An arginine on a helix of the target, a bacterial CoA-binding protein, stood out at this site, its long charged side chain lying beside a patch of leucines and flanking loops. The binder was a nanobody of 116 residues, numbered sequentially along the chain, as is the target. All structures and outcomes here were predicted by a model, and none was measured in the laboratory.

Target sequence: MFANPNEDEIRHLLRTVKTVAVVGFSPQPDRPSHRVALALRLAGYRVIPVRPGLDEGLGEKAYASVRDLPEVPDVVDVFRAPDAVDAIVDECIARGVTRLWLQDGVINEAAAERARAAGLTVVMDRCMLRDQGLLA

Starting nanobody: QVQLQESGGGLVQAGGSLRLSCVASGRISRINIMVWFRQAPGKERKFVAAIVRSGTYYAESVKGRFTISRDNAKNTVHLQMNSLKPEDTAVYYCHSYDLDGPDDYWGKGTQVTVSS

Predicted starting complex, target first:
């Protein structure tokens, strides 16, 4: 049964990471994946948009997948349907990503356990922006 | 409950400058993100610049040329656009939302045309 890292571990992650790849980024400004990505940028993170078929997001080059990224991000932040998570875990393992963040409502316990077993730090069903404390 | 109105658009020669303003009516809090987007004919709306409190972020295509700023006393956000290029031609939209709220607001847009 999957359980998130404790509060101190999550806080440490948020203090340590600098580059965030947002998988499921939307160019539509009213979508959570757009709003959270922009807010993380404003908080000082380097944010890389990931979405198939998108050339640009937030005024920067977007990439089709985690495999295509020009560098290994410090964390992969996921705004995709739960059934997409298994493929994203495969990509993270192949790319050497060590931290996976599944945003609010992105719940796939089996995929989260598989990623953890492969050595990733996994946070599930939480918001990076809310936990970072920019809203406080 | 928030209404946004852009102004300051117009026709300008390449290399020129324009200053856009977005006046908000209603409550603006320090957690509101204020964003400029632009939309060229036949293209999708694209991010230009954003501000929350003192944090700013710019699209790569405008870095060093555009400056976003906020005057909270007047509930106004500005976009200073220098060294304008024909590819900056677009309708510029002001956008605002609270970080933890579901609502967002759009202005009607202001046309910027940069002639070569």
């Amino acid at each position: 049964m999957f359980a998130n890292p404790n509060e101190d571990e999550i806080r440490h992650l948020l203090r340590t990471v600098k580059t965030v790849a947002v998988v499921g980024f939307s160019p539509q400004p009213d979508r959570p994946s757009h709003r959270v990505a922009l807010a993380l940028r404003l908080a000082g993170y380097r944010v890389i948009p990931v979405r198939p078929g998108l050339d640009e997001g937030l005024g920067e080059k977007a990439y089709a997948s985690v495999r295509d990224l020009p560098e290994v991000p410090d964390v992969v932040d996921v705004f995709r349907a739960p059934d997409a998570v298994d493929a994203i875990v495969d990509e993270c393992i192949a790319r050497g990503v060590t931290r996976l963040w599944l945003q609010d409502g992105v719940i796939n316990e089996a995929a989260a356990e598989r990623a953890r077993a492969a050595g990733l730090t996994v946070v599930m069903d939480r918001c990076m922006l809310r936990d970072q404390g920019l809203l406080a | 409950q928030v209404q946004l109105q852009e102004s300051g658009g117009g026709l300008v020669q390449a290399g020129g400058s324009l200053r856009l303003s977005c006046v908000a009516s209603g409550r603006i809090s320090r957690i509101n993100i204020m964003v400029w987007f632009r939309q060229a004919p036949g293209k999708e709306r694209k991010f230009v610049a954003a501000i929350v409190r003192s944090g700013t972020y710019y699209a790569e295509s405008v870095k060093g040329r555009f400056t976003i700023s906020r005057d909270n006393a007047k509930n106004t956000v500005h976009l200073q656009m220098n060294s304008l290029k024909p590819e900056d031609t677009a309708v510029y939209y002001c956008h605002s939302y609270d970080l933890d709220g579901p609502d967002d607001y759009w202005g009607k847009g202001t046309q910027v045309t940069v002639s070569s």

That arginine was target Arg35. In the starting model it formed a salt bridge with binder Asp104 and also met Tyr97 and the backbone of Gly101, all in the CDR3 loop. The nanobody's CDR1 and CDR2 loops covered the helical stretch from target Leu38 to Leu42, while its framework aromatics rested on target Pro29, Leu38 and Leu58. Each round mutated the working design, the best so far, and was compared with it.

## Round 1: D100G

D100G, in CDR3, ranked lower. Binder Asp100 had rested against target Leu135, and with glycine the model found no reliable placement for the nanobody. Glycine removes the side chain and frees the backbone, so either a lost contact or a looser loop could have been responsible.

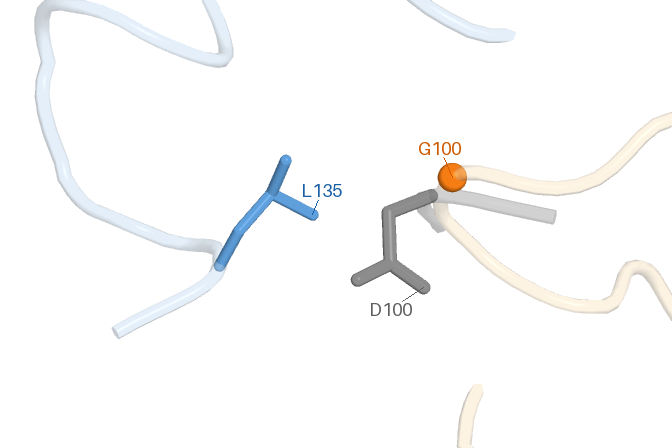
D100G on the earlier pose near target Leu135, with the old side chain gray, the new residue orange and the target's residues blue. Only one of the repeated predictions is pictured each time, with dashes for its possible hydrogen bonds; a bond that most other predictions lack is treated as absent in the text.

## Round 2: D100S+D104E

The predicted effect of D100S+D104E was negative. These CDR3 aspartates had contacted target Leu135 and Arg35, respectively, and the variant's binding mode was uncertain. Serine removes a charge, whereas glutamate holds one farther from the backbone, but their effects could not be separated.

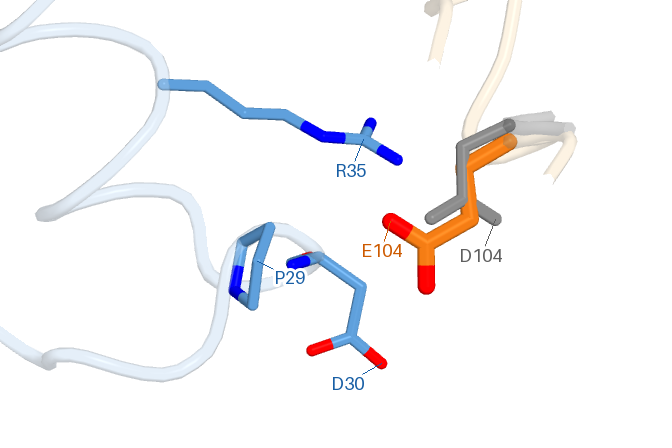
D104E on the earlier pose, with target Pro29, Asp30 and Arg35.

## Round 3: Y57M

Y57M, in CDR2, was predicted to be tolerated, ranking about level, and was not kept. Binder Tyr57 had hydrogen-bonded to target Arg41, Glu60 and the Leu58 backbone. Methionine instead lay against Leu38, Arg41, Leu42 and Leu58, while binder Arg53 gained a hydrogen bond to the target's Ala136 backbone. These new contacts may have offset the lost polar ones.

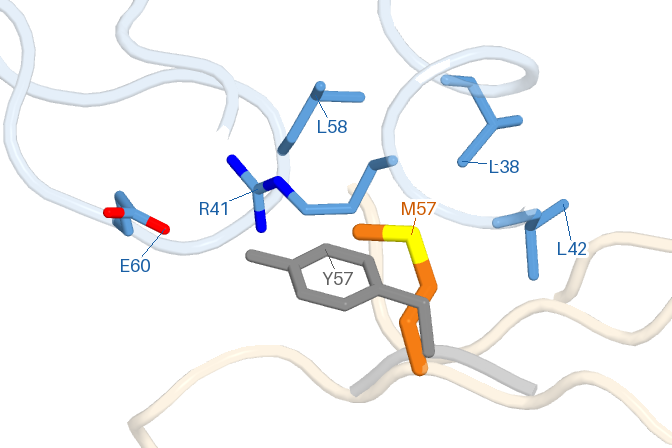
Y57M among target Leu38, Arg41, Leu42, Leu58 and Glu60.

## Round 4: I33V

I33V, in CDR1, gave a predicted loss. Binder Ile33 had fitted against target Ala39 and Leu42, and the valine variant could not be placed with confidence. Valine keeps the branching but is a carbon shorter, perhaps too short to fill this nonpolar spot.

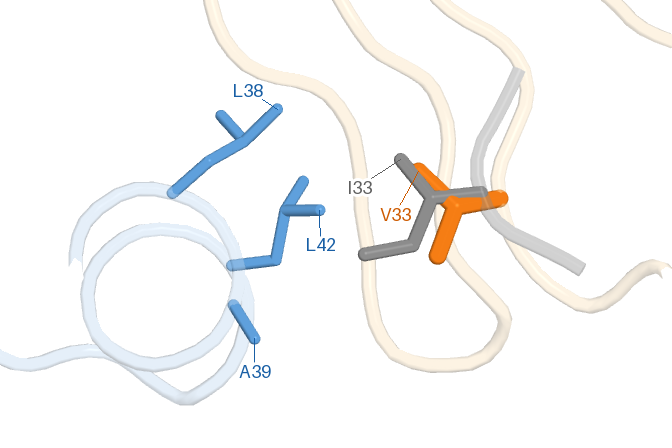
I33V on the earlier pose, facing target Leu38, Ala39 and Leu42.

## Round 5: G55K

With G55K, in CDR2, predicted binding was far stronger. Binder Gly55 had only grazed target Leu42, whereas lysine packed against it. Lysine's charged tip sits on a hydrocarbon stem, which plausibly covered the leucine. Elsewhere, binder Arg53 gained a hydrogen bond to the target's Ala136 backbone, and binder Gly101 lost its bond to target Arg35. This variant became the working design.

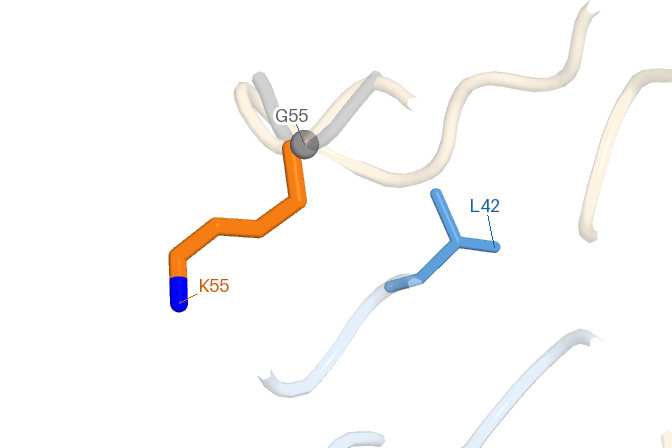
G55K beside target Leu42.

## Round 6: K55S

K55S ranked far lower. Binder Lys55 had covered target Leu42, and with serine no dependable complex emerged. A short polar side chain probably could not replace the lysine's stem, although that does not explain why the original glycine had allowed a defined pose.

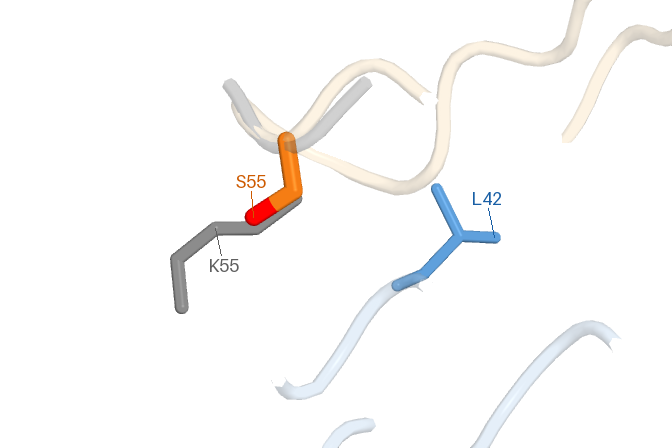
K55S on the earlier pose, next to target Leu42.

## Round 7: L99Y+D100E

L99Y+D100E, in CDR3, was predicted to be very damaging. In the working design, binder Leu99 nestled among target Arg35, Leu129 and Leu135, while Asp100 no longer made a consistent contact. The variant's placement was unresolved. A bulky tyrosine may have crowded the leucine's niche, but the glutamate could also have contributed.

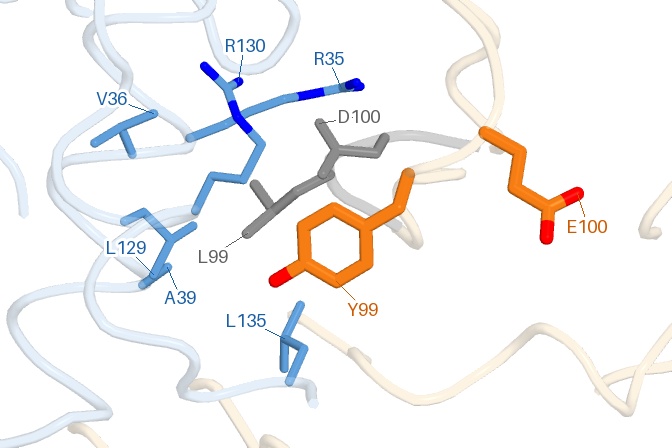
L99Y+D100E on the earlier pose, near target Arg35, Leu129 and Leu135.

## Round 8: Y57R

Y57R brought a large predicted loss. Binder Tyr57 had hydrogen-bonded to target Arg41 and Glu60. Arginine kept the packing on Arg41 and Leu42 and bonded to the Arg41 backbone, but lost the Glu60 bond and put one positive charge beside another. That repulsion likely mattered, and the return of binder Gly101's bond to target Arg35 did not compensate.

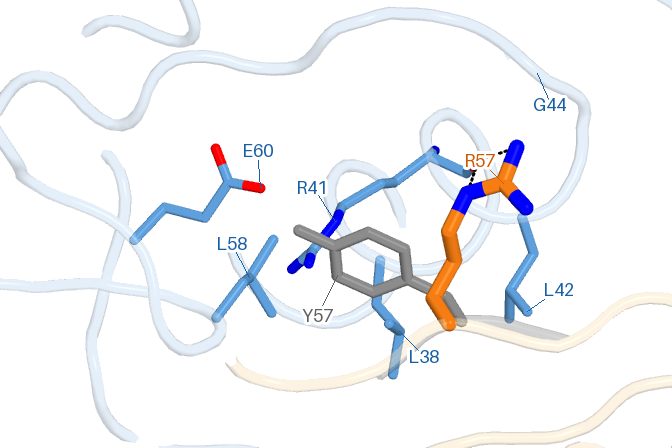
Y57R with target Arg41, Leu42, Leu58 and Glu60.

## Round 9: I33L+D98N

Predicted binding was much weaker with I33L+D98N. In CDR1, binder Leu33 kept the contact with target Leu42 but exchanged Ala39 for Leu38. In CDR3, position 98 only brushed target Arg35 as either residue. Altered branching at 33 or the lost negative charge near Arg35 might have been the cause, and neither was tested alone.

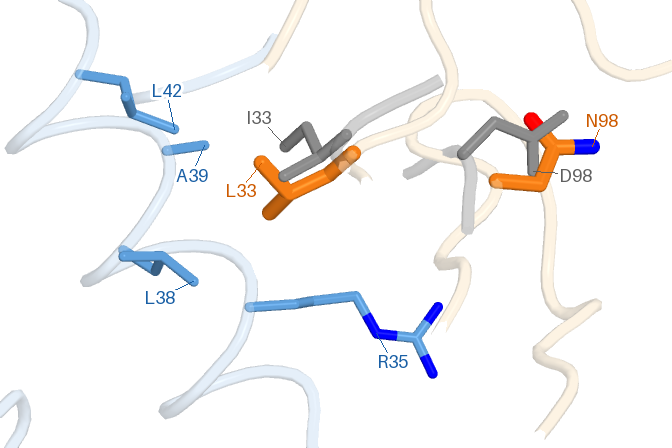
I33L+D98N with target Arg35, Leu38, Ala39 and Leu42.

## Round 10: L99N

L99N had a strongly negative predicted effect, and the model settled on no clear arrangement. Asparagine is near leucine in size but polar, so it was probably a poor partner for target Leu129, Leu135 and the stem of Arg35, which binder Leu99 had contacted.

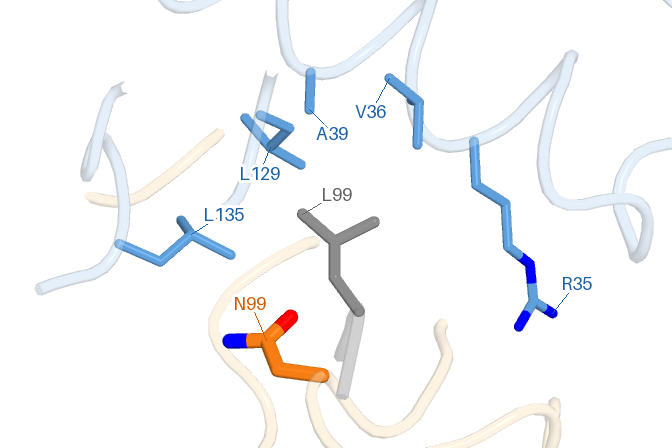
L99N on the earlier pose, among target Arg35, Leu129 and Leu135.

## Round 11: D104G

D104G left predicted binding about unchanged and was not adopted. The salt bridge from binder Asp104 to target Arg35 disappeared, and glycine merely skimmed Arg35 and Asp30. Binder His95 gained a hydrogen bond to target Asp30. Either this compensated or the salt bridge had been worth little, as is common when water competes for both charges.

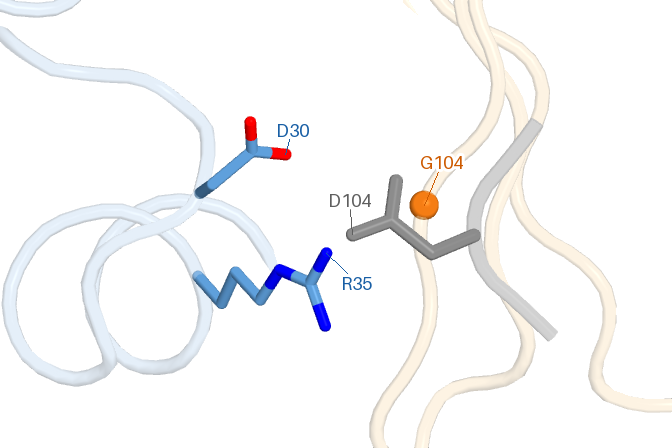
D104G near target Asp30 and Arg35.

## Round 12: L99S

L99S ranked much lower. Binder Leu99's packing against target Arg35, Leu129 and Leu135 gave way to an ill-defined complex. Serine is both small and polar. Together with the asparagine result, this suggested that the niche needed a nonpolar side chain.

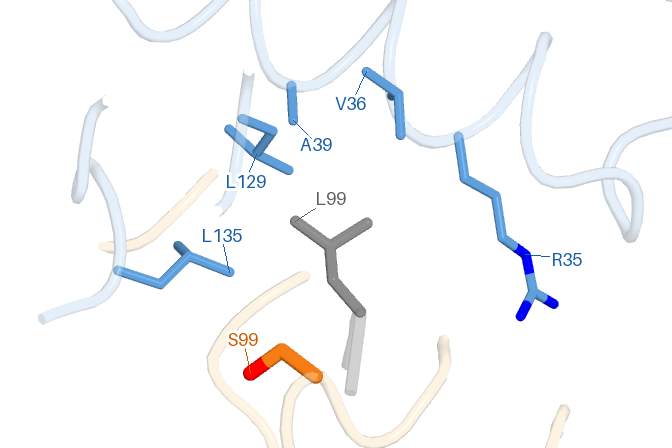
L99S on the earlier pose, with target Arg35, Ala39, Leu129 and Leu135.

## Round 13: A50G

The predicted effect of A50G, in CDR2, was sharply negative. The methyl group of binder Ala50 had sat against target Leu38 and Leu42, while glycine scarcely reached Leu42. A new hydrogen bond from binder Tyr97 to the target's Arg35 backbone did not make up the difference. Removing the methyl probably left a gap over the helix.

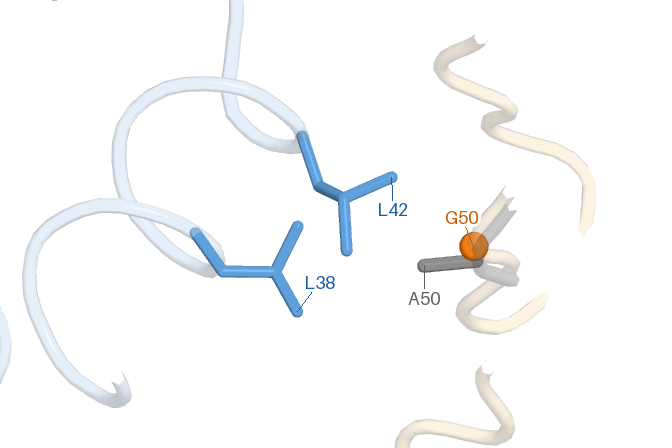
A50G facing target Leu38 and Leu42.

## Round 14: Y57H

Y57H was predicted to be advantageous. Like the tyrosine, binder His57 packed against target Arg41 and hydrogen-bonded to it. It traded the Glu60 hydrogen bond for packing, left Leu42 and added a bond to the Leu58 backbone, while binder Phe37 lost contact with target His34. The smaller polar ring may have fitted better between helix and loop. Y57H joined G55K in the working design.

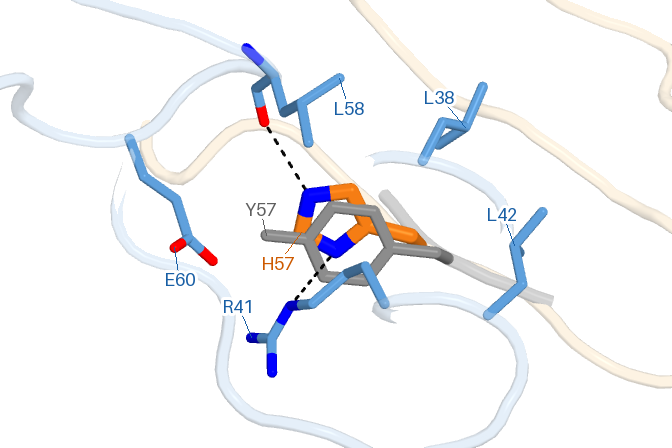
Y57H among target Arg41, Leu42, Leu58 and Glu60.

## Round 15: V35F

V35F, in CDR1, produced a large predicted loss. Binder Val35 had made only glancing contact with target Leu38. Phenylalanine pressed on target Arg35, and the nanobody shifted. Binder Ile33 moved from target Ala39 and Leu42 to Leu129, binder Phe47 left target Leu58, and binder Phe37 picked up target Asp30 and Arg35. The ring seemed too large for the existing fit.

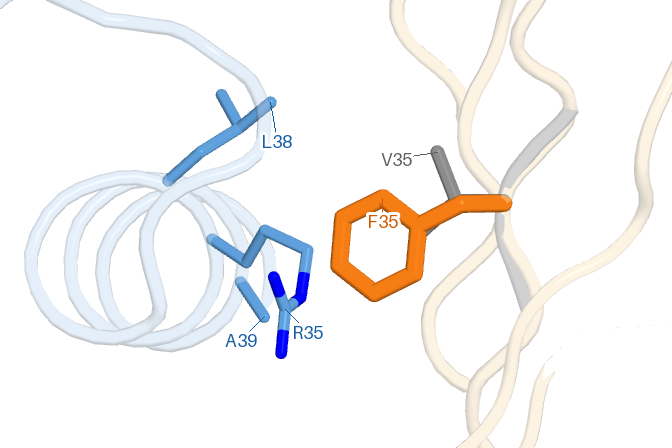
V35F with target Arg35, Leu38 and Ala39, the old binder laid onto the new pose.

## Round 16: H57E

H57E was predicted to be roughly neutral, so histidine stayed. Binder Glu57 formed a salt bridge with target Arg41 and packed on Arg41 and Leu42, giving up histidine's contacts with Leu58 and Glu60. Among other adjustments, binder Arg53 switched its hydrogen bond from the target's Leu135 backbone to that of Leu134. Opposite charge suited Arg41, but the gains and losses apparently cancelled.

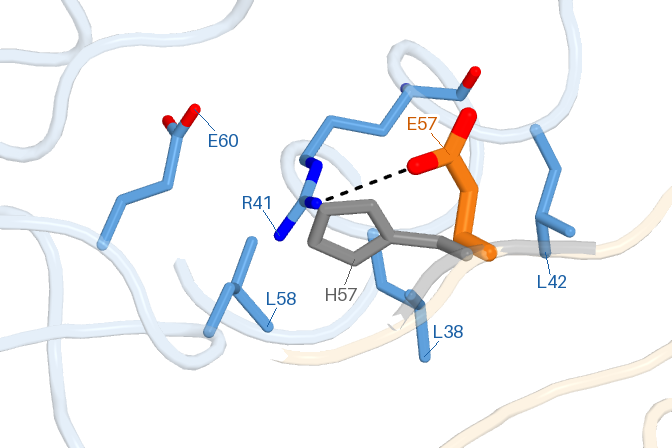
H57E with target Arg41, Leu42, Leu58 and Glu60.

## Round 17: V52L+D103K

V52L+D103K gave a predicted gain. In CDR2, binder Val52 had touched target Leu42 and Leu135, whereas leucine reached Leu134, and neighboring Arg53 moved its hydrogen bond to that residue's backbone. Binder Ile33 exchanged target Ala39 for Leu38, and binder Ala50 left target Leu42. In CDR3, position 103 hardly met target Arg35 before or after. Repacking around the longer leucine was a plausible cause, but the charge reversal could not be excluded. Both mutations entered the working design.

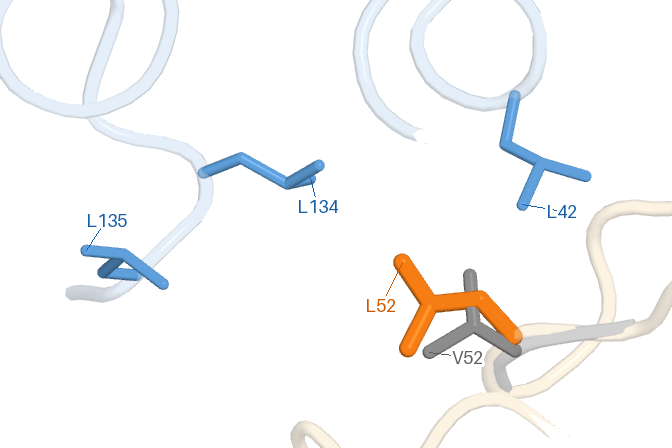
V52L with target Leu42, Leu134 and Leu135.

## Round 18: Y97K

Y97K, in CDR3, ranked about level and was not carried forward. Binder Lys97 lay along target Arg35, as the tyrosine had, and added a hydrogen bond to the Pro29 backbone. Binder Ile33, Leu52 and Asp98 gained contacts with target Ala39, Leu42 and Arg35, respectively. An aromatic ring seemed dispensable here, and the extra contacts brought no clear predicted benefit.

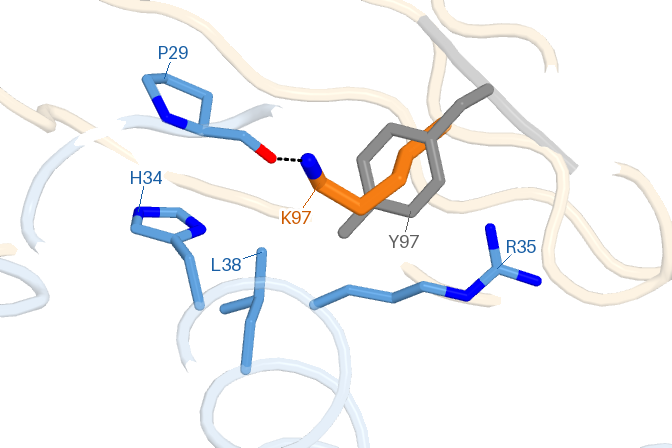
Y97K near target Pro29, His34, Arg35 and Leu38.

## What the predictions favored

The best design overall carried V52L+G55K+Y57H+D103K. It ranked far higher than the starting nanobody, and its interface was modelled with confidence.

Final nanobody: QVQLQESGGGLVQAGGSLRLSCVASGRISRINIMVWFRQAPGKERKFVAAILRSKTHYAESVKGRFTISRDNAKNTVHLQMNSLKPEDTAVYYCHSYDLDGPKDYWGKGTQVTVSS

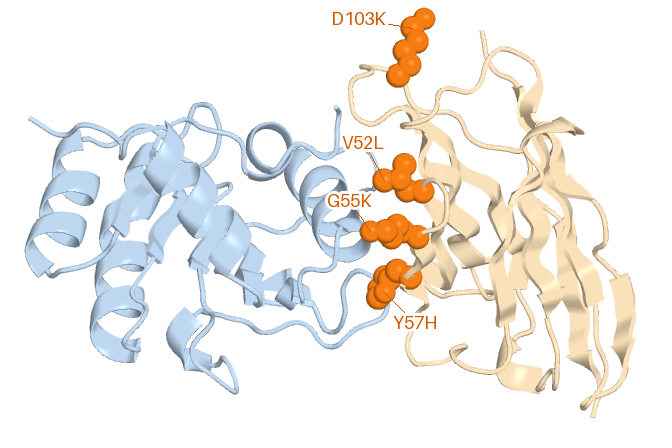
The final complex, target pale blue and binder pale orange, with side chains that differ from the start as orange spheres.

Above all, the predictions favored closely fitted nonpolar cover for the target's leucines. Over target Leu38 and Leu42, that meant isoleucine at binder position 33, alanine at 50 and lysine's long stem at 55. Toward target Leu134 and Leu135, it meant leucine at binder position 99 and, less certainly, at 52. Binder Arg30 and Arg53 bonded to the backbone of that terminal loop, and framework Phe37, Phe47 and Trp106 covered target Pro29, Leu38 and Leu58, though none of these binder residues was varied.

The target's arginines allowed more choice. Beside Arg41, binder position 57 did best with histidine or glutamate and also accepted tyrosine or methionine. Beside target Arg35, binder position 97 took tyrosine or lysine, and the salt bridge from 104 appeared optional.

The predictions disfavored shortening the side chains at binder positions 33, 50 and 55, small polar residues at 99, glycine at 100, a bulky ring at 35, and arginine at 57, where it faced the like charge of target Arg41.